# Substitutions in an antibody against a DUF4164 family protein

A phenylalanine ring stands out on the helical surface of our target, a DUF4164 family protein from Pseudomonadota. Around it, small hydrophobic side chains mix with arginines and acidic residues. The binder is an antibody Fv.

Target sequence: MADGNDAQRELNEITGALDVLFTLRVEFATWLEEAQSEERKEELDNVFRHVAAMEEEFQRRREAIAKQLAGG

Starting design: VH: QVQLVQSGAEVKKPGSSVKVSCKASGGDPNRGIISWVRQAPGQGLEWMGGIIRPRGKTNYAQKFQGRVTITADESTSTAYMELSSLRSEDTAVYYCARVDDDGFGALAIWGQGTMVTVSS VL: DIQMTQSPSTLSASVGDRVTITCRASRDILRSLAWYQQKPGKAPKLLIYLADSLPSGVPSRFSGSGSGTEFTLTISSLQPDDFATYYCQQYFLFLSFTFGGGTKVEIK

Co-folded model of the target and the binder:
Amino acid sequence: MADGNDAQRELNEITGALDVLFTLRVEFATWLEEAQSEERKEELDNVFRHVAAMEEEFQRRREAIAKQLAGG
Amino acid sequence: QVQLVQSGAEVKKPGSSVKVSCKASGGDPNRGIISWVRQAPGQGLEWMGGIIRPRGKTNYAQKFQGRVTITADESTSTAYMELSSLRSEDTAVYYCARVDDDGFGALAIWGQGTMVTVSS
Amino acid sequence: DIQMTQSPSTLSASVGDRVTITCRASRDILRSLAWYQQKPGKAPKLLIYLADSLPSGVPSRFSGSGSGTEFTLTISSLQPDDFATYYCQQYFLFLSFTFGGGTKVEIK
């Protein structure tokens, strides 16, 4: 009862978070293209990598939940 | 399931332009990246550029910058790629492809390809 | 720009063989790597995303591994349907995707 609803709710929340992270990645990618100095590029690249790492974690978690709901 | 259907094969003269369409059917959410990828006969895959929907931001591979224009029409669920100043080296199959609804760049859905032949 | 170097370019193998294809990125792309299979006259088909995740419908004999700059596609027991060309692709830079040069897997 509540477990299935909880899993679906978490799936919806993760999907929303991934939409936000995607938007951030687009903005940082744009800023990386426009950067004029190596120092600025490195700063932006560090942030970009952290956003990408969060996306990968949330993608894996979404896959796990989606698999649980299909199997379960 | 979303499917991508491309316009038909074209034969073009050097110096002209070609515009290939890519229509989504089956409930396209009108978001995410549409990419254009070409493949010359016997060669590998080459990313040309893409457009992020619905925002409309585009980016092009440097090799094609200045010759390629990618657009999207929300009302018809159709993306377009126009390549100008055609040369014989532009003879290739041109694919459109999109990420799944999650928007991450892995190209899960591909059109059937459009053969463009550039010859005198 | 992120360059993707794929090896080998051509590989001869027999049905039942274990096949390994490698892909190297010019810089750290985390796990933002996909593998595609393409047969003559057909569009590419997505086999692997996130370096090691299989989409529904892809046979379990396909597997991926790696992170950072080194990635591997493995076919545990090659089948007749697997003779094709395989491409890696980075999607770490959403607005500047890059494909590897391809690996053609041929009948020995």

Every structure and every effect on binding here is a computer prediction, not a measurement. Antibody residues carry the label HC (heavy chain) or LC (light chain) and are numbered sequentially along each chain. Unlabelled residues belong to the target.

At the start, HC Ile52 and LC Phe94 lie against that ring, Phe22, while the LC loops also reach Phe48, Glu56 and Arg60. Each step modifies the best design so far and is compared with it.

## Step 1: HC I33Y

With HC I33Y, predicted affinity is essentially unchanged. HC Ile33, in CDR-H1, has no consistent contact, whereas the larger tyrosine reaches Phe22. This aromatic packing brings no evident benefit, and the starting design stays.

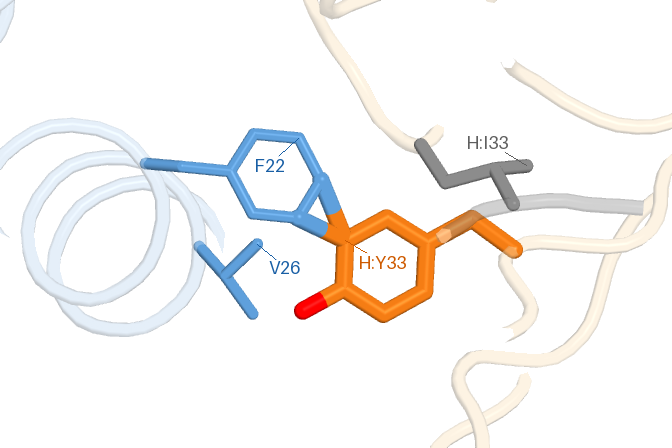
HC I33Y near Phe22 and Val26, with the old side chain gray, the new one orange and target residues blue. Each close-up shows one of several predicted models, with close polar atoms joined by dashes; the text counts only contacts that most of the models share.

## Step 2: LC S32K/Y49Q

LC S32K/Y49Q ranks about level and is not kept. In CDR-L1, lysine trades serine's hydrogen bond to Glu56 for a salt bridge with Glu55, a hydrogen bond to Gln59 and packing on Ala52, but brings its positive charge near Arg25. The framework glutamine still hydrogen-bonds to Glu63, without tyrosine's packing. Gains and losses may cancel.

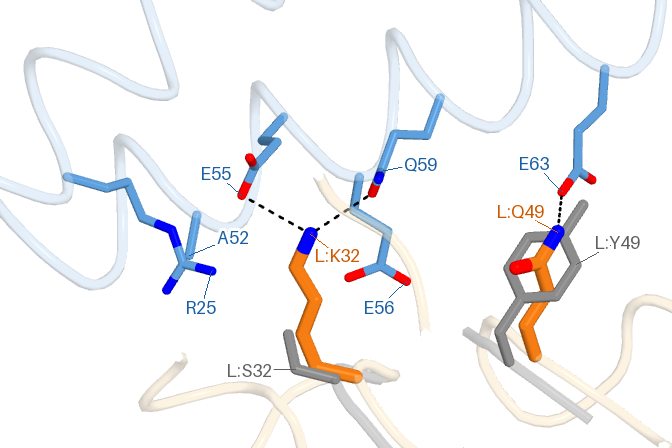
LC S32K/Y49Q with Arg25, Glu55, Glu56, Gln59 and Glu63.

## Step 3: LC L50F/F92L

The LC L50F/F92L variant is predicted to bind more weakly, so it is dropped. LC Leu50, in CDR-L2, normally rests on Glu56 and Gln59, and LC Phe92, in CDR-L3, covers Phe48, Arg49 and Ala52. The variant cannot be placed reliably on the target, which leaves no new contacts to inspect. Either change in size could be responsible.

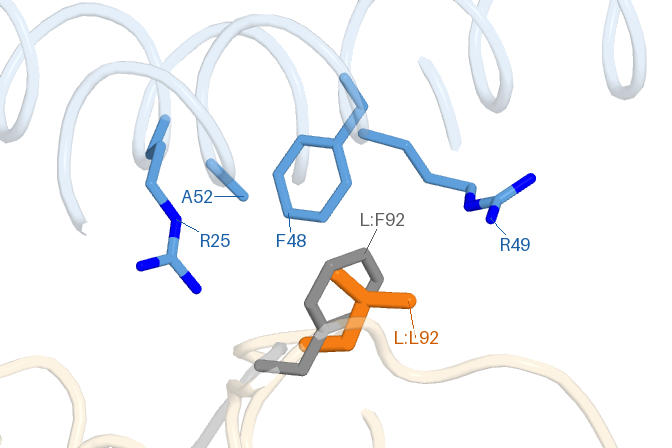
LC F92L with Arg25, Phe48, Arg49 and Ala52.

## Step 4: HC G103T/F104L

HC G103T/F104L leaves the modelled interaction about as strong as before. In CDR-H3, glycine only grazes Phe22, and threonine finds no lasting partner. Leucine preserves phenylalanine's packing on Glu55 and Gln59, loses Leu18 and adds a backbone hydrogen bond to Arg25. The ring appears dispensable, but the pair is not adopted.

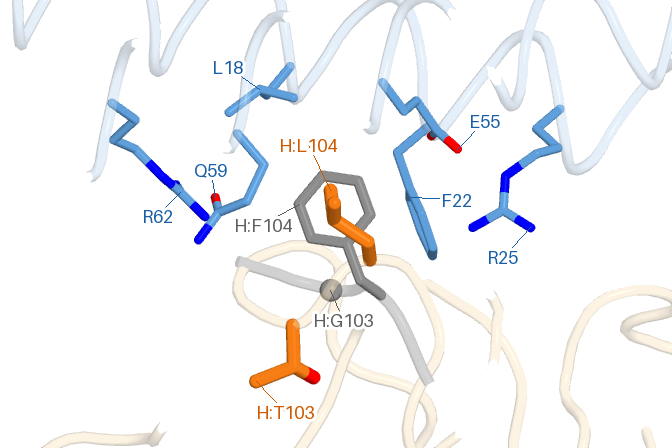
HC G103T/F104L with Leu18, Phe22, Arg25, Glu55, Gln59 and Arg62.

## Step 5: LC I29T/L93I

Predicted affinity holds steady with LC I29T/L93I. In CDR-L1, threonine brushes Glu56 just as isoleucine does. In CDR-L3, the new isoleucine loses leucine's faint contact with Phe48. Little seems to be at stake, and the starting design remains.

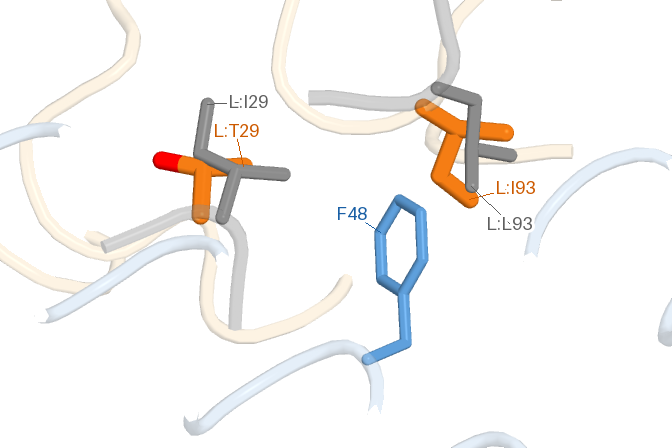
LC I29T/L93I beside Phe48.

## Step 6: LC L50K

Predicted affinity falls with LC L50K, which is discarded. Leucine packs on Glu56 and Gln59 and makes a backbone hydrogen bond to Arg60, whereas the lysine variant has no dependable modelled placement. Since phenylalanine here also accompanies a loss, leucine's compact nonpolar shape may matter more than any charge pairing with nearby glutamates.

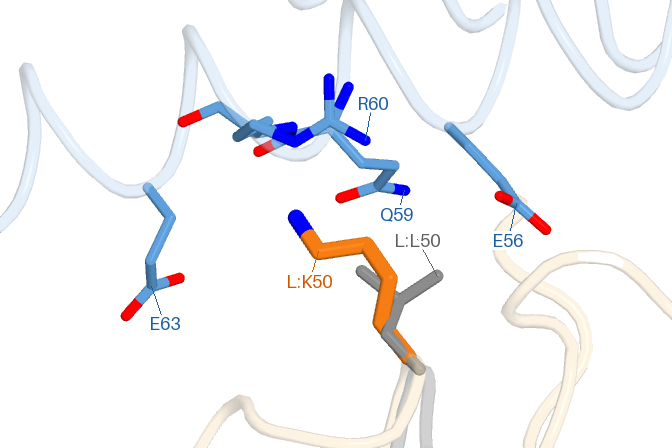
LC L50K among Glu56, Gln59, Arg60 and Glu63.

## Step 7: LC R31E

The modelled interaction gets stronger with LC R31E, giving a new best design so far. The CDR-L1 arginine sits close to Arg60, and reversing its charge probably relieves repulsion. Glutamate keeps the backbone hydrogen bond to Glu56 and packs against that residue. The two acids are now neighbors, but this seems the smaller cost.

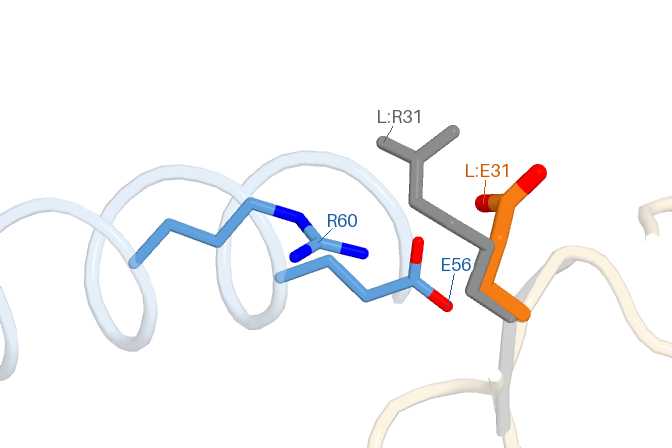
LC R31E with Glu56 and Arg60.

## Step 8: HC G32S/G103T

HC G32S/G103T makes no clear difference to predicted affinity and is set aside. The glycines, in CDR-H1 and CDR-H3, only skim Phe22 and Gln59 respectively, and neither replacement holds a contact. Elsewhere, HC Arg31 gains hydrogen bonds to Thr23 and the Asp19 backbone, and LC Glu31 pairs with Arg60, without improving the ranking.

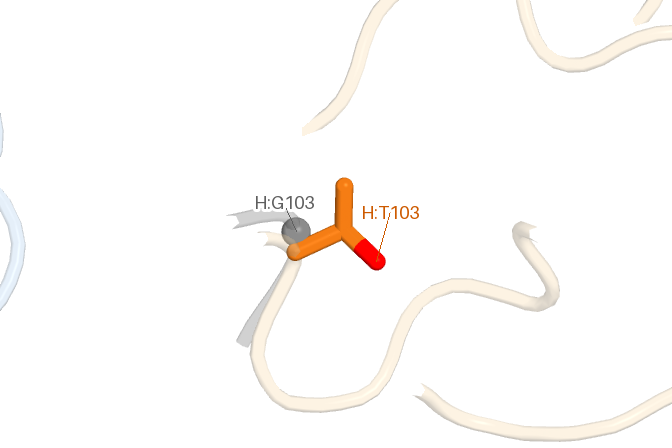
HC G103T, with no target residue near enough to draw.

## Step 9: HC R55V and LC L30V

Combining HC R55V with LC L30V ranks worse, and neither is retained. Valine in CDR-H2 gives up arginine's salt bridge with Glu27. In CDR-L1, the shorter valine keeps Ala53 and Glu56 but trades Ala52 for Arg49, while LC Asp28 loses its backbone hydrogen bond to Arg49. The pair cannot tell us which substitution is costly.

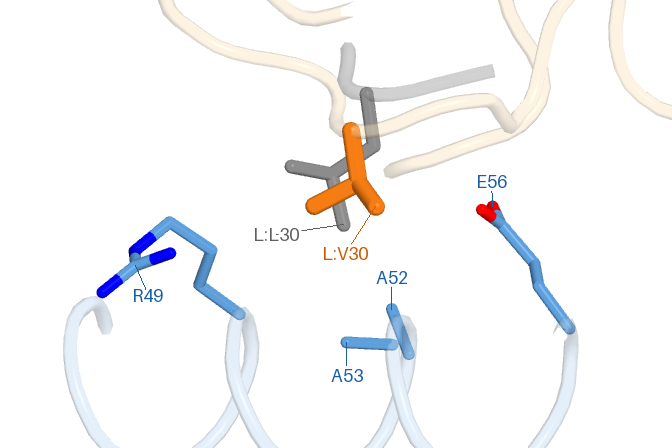
LC L30V with Arg49, Ala52, Ala53 and Glu56.

## Step 10: LC S53A/F92K

Predicted affinity is far lower for LC S53A/F92K, which is rejected. Alanine in CDR-L2 lacks the hydroxyl that bonds to Glu63. Lysine replaces the ring lying on Phe48 with a positive charge, in a region flanked by Arg25 and Arg49. Repulsion and lost packing are plausible causes, though the modelled complex is too uncertain to confirm either.

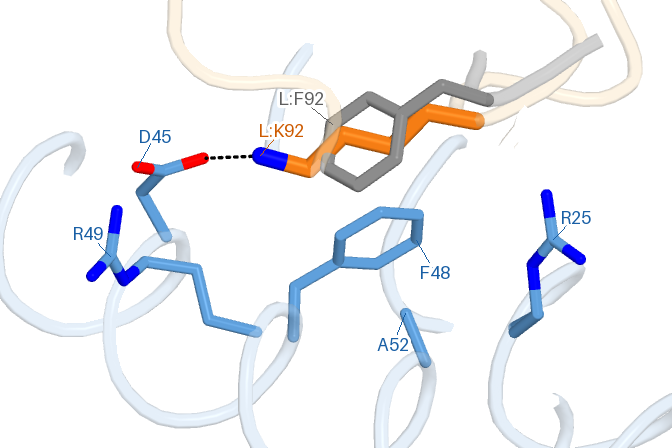
LC F92K with Arg25, Asp45, Phe48, Arg49 and Ala52.

## Step 11: HC R55L and LC F94Y

With HC R55L and LC F94Y, the antibody is predicted to bind much more tightly, and both are carried forward. In CDR-L3, tyrosine keeps phenylalanine's packing on Phe22, Arg25 and Val26, extends it to Glu55, and hydrogen-bonds to Arg25 and Glu55. Its hydroxyl, able to donate and accept, suits these opposite charges. LC Ser32 and LC Tyr91 also gain hydrogen bonds to Arg25, although some contacts with Arg49 disappear.

HC Leu55 gives up the Glu27 salt bridge and hardly reaches Val26. Tyrosine therefore looks the likelier source of the gain, but it is not tested alone. Losing that salt bridge is evidently tolerable here, which shifts suspicion in step 9 toward LC L30V.

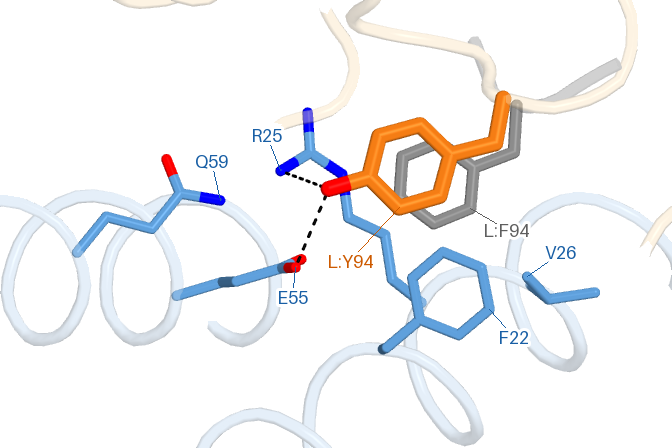
LC F94Y with Phe22, Arg25, Val26, Glu55 and Gln59.

## Step 12: LC L30N/S53K

The modelled interaction gets weaker with LC L30N/S53K, so the step 11 design stands. Asparagine hydrogen-bonds to the Arg49 backbone and keeps Glu56, but abandons leucine's packing on Ala52 and Ala53. Serine only lightly touches Arg60 and Glu63 in this design, whereas lysine presses a like charge against Arg60. Both changes could contribute.

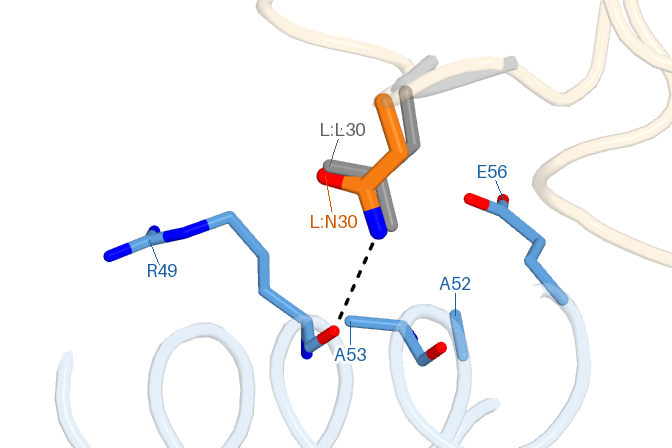
LC L30N with Arg49, Ala52, Ala53 and Glu56.

## Step 13: LC F92L/L93S

Predicted affinity rises with LC F92L/L93S, and this becomes the best design so far. Leucine retains the packing on Phe48 and the backbone hydrogen bond to Arg25, but loses Ala52. Serine merely brushes Ala29 and Phe48, where LC Leu93 packs on Phe48 beforehand.

The benefit may lie elsewhere: LC Leu95 now packs on Ala29, LC Asp28 regains its backbone hydrogen bond to Arg49, and LC Glu31 bridges to Arg60. Smaller side chains perhaps let the loops settle. The result also points to LC L50F as the problem in step 3, though the backgrounds differ.

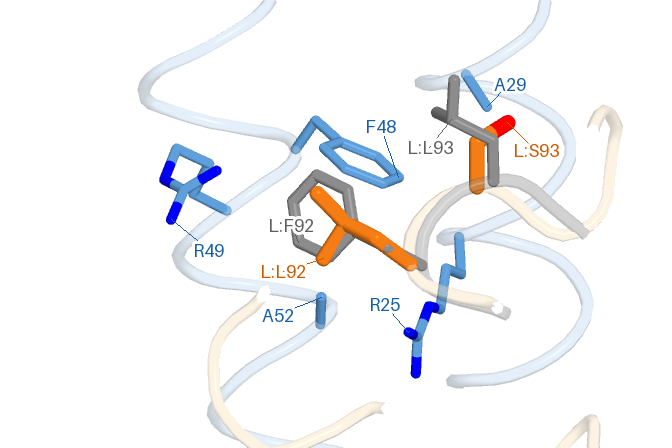
LC F92L/L93S with Arg25, Ala29, Phe48, Arg49 and Ala52.

## Step 14: HC P29G/N30S

HC P29G/N30S ranks much the same and is not taken up. Neither CDR-H1 position holds a target contact before or after, which probably explains why even swapping rigid proline for flexible glycine matters little.

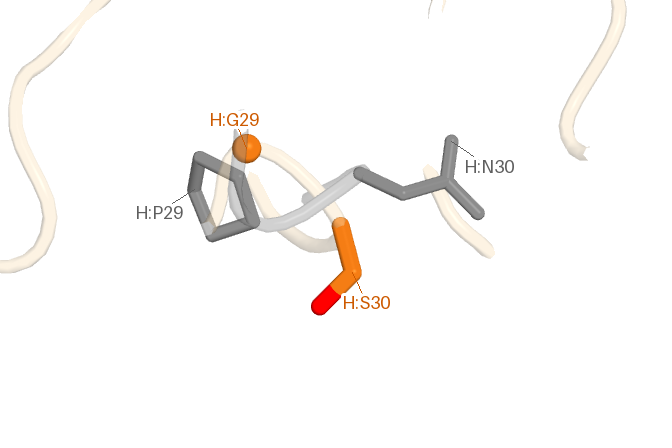
HC P29G/N30S, with no target residue within drawing range.

## Step 15: HC I34T

After HC I34T, predicted affinity stays about where it is. Neither isoleucine nor the more polar threonine engages the target from this CDR-H1 position, and the step 13 design remains.

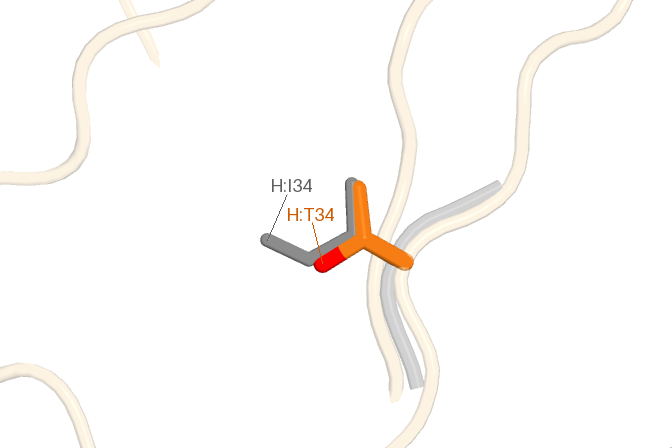
HC I34T, too far from the target for any of its residues to appear.

## Step 16: LC L30I/L95D

LC L30I/L95D is predicted to bind far more weakly and is rejected. Isoleucine, branched closer to the backbone than leucine, keeps Glu56 but loses Ala52 and Ala53. In CDR-L3, aspartate forfeits leucine's packing on Ala29, Thr30 and Glu33 and sets a negative charge beside Glu33. Hydrogen bonds from LC Ser32 and LC Tyr91 to Arg25, and from LC Tyr94 to Glu55, vanish too, suggesting that the disturbance spreads.

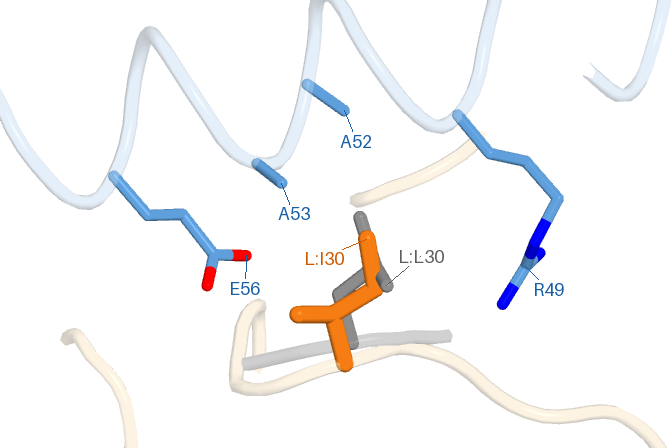
LC L30I with Arg49, Ala52, Ala53 and Glu56.

## The resulting design

The best design overall comes from step 13 and carries HC R55L with LC R31E/F92L/L93S/F94Y. It ranks far better than the start, and its interface is modelled with confidence.

Final design: VH: QVQLVQSGAEVKKPGSSVKVSCKASGGDPNRGIISWVRQAPGQGLEWMGGIIRPLGKTNYAQKFQGRVTITADESTSTAYMELSSLRSEDTAVYYCARVDDDGFGALAIWGQGTMVTVSS VL: DIQMTQSPSTLSASVGDRVTITCRASRDILESLAWYQQKPGKAPKLLIYLADSLPSGVPSRFSGSGSGTEFTLTISSLQPDDFATYYCQQYLSYLSFTFGGGTKVEIK

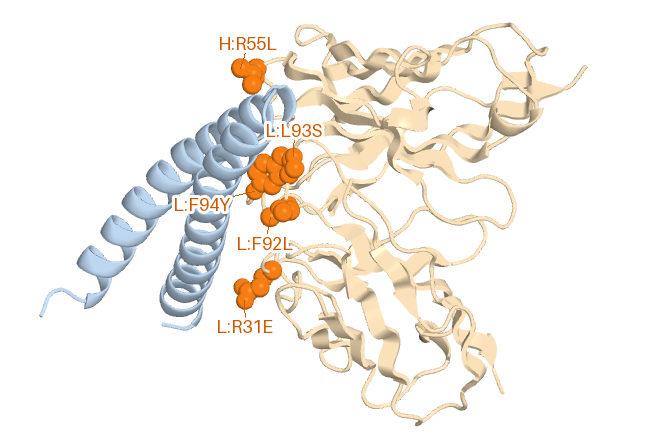
The whole final complex, with the target pale blue, the antibody pale orange and side chains that differ from the start as orange spheres.

## What this target wants

The predictions favor an interface carried mainly by the light chain. LC Tyr94 supplies a ring for Phe22 and Val26 and a hydroxyl for Arg25 and Glu55. Leucines suit LC 30 over Ala52 and Ala53, LC 50 against Glu56 and Gln59, and LC 95 on Ala29 and Thr30. Phe48 is best met by a nonpolar LC 92, with leucine beside a small LC Ser93 the preferred combination. Acidic LC Glu31 and LC Asp52 complement Arg60, as LC Asp28 does Arg49. HC Arg31 and HC Ile52 add contacts with Asp19 and Phe22, while the other CDR-H1 positions tested and the CDR-H3 substitutions make little difference.

The predictions argue against positive charges near Arg60, lysine at LC 92, an acid beside Glu33, and replacing leucine at LC 30 or LC 50, even with another hydrophobic residue. Most of these warnings come from paired substitutions; those against LC Arg31 and LC Lys50 rest on single changes and are the firmest.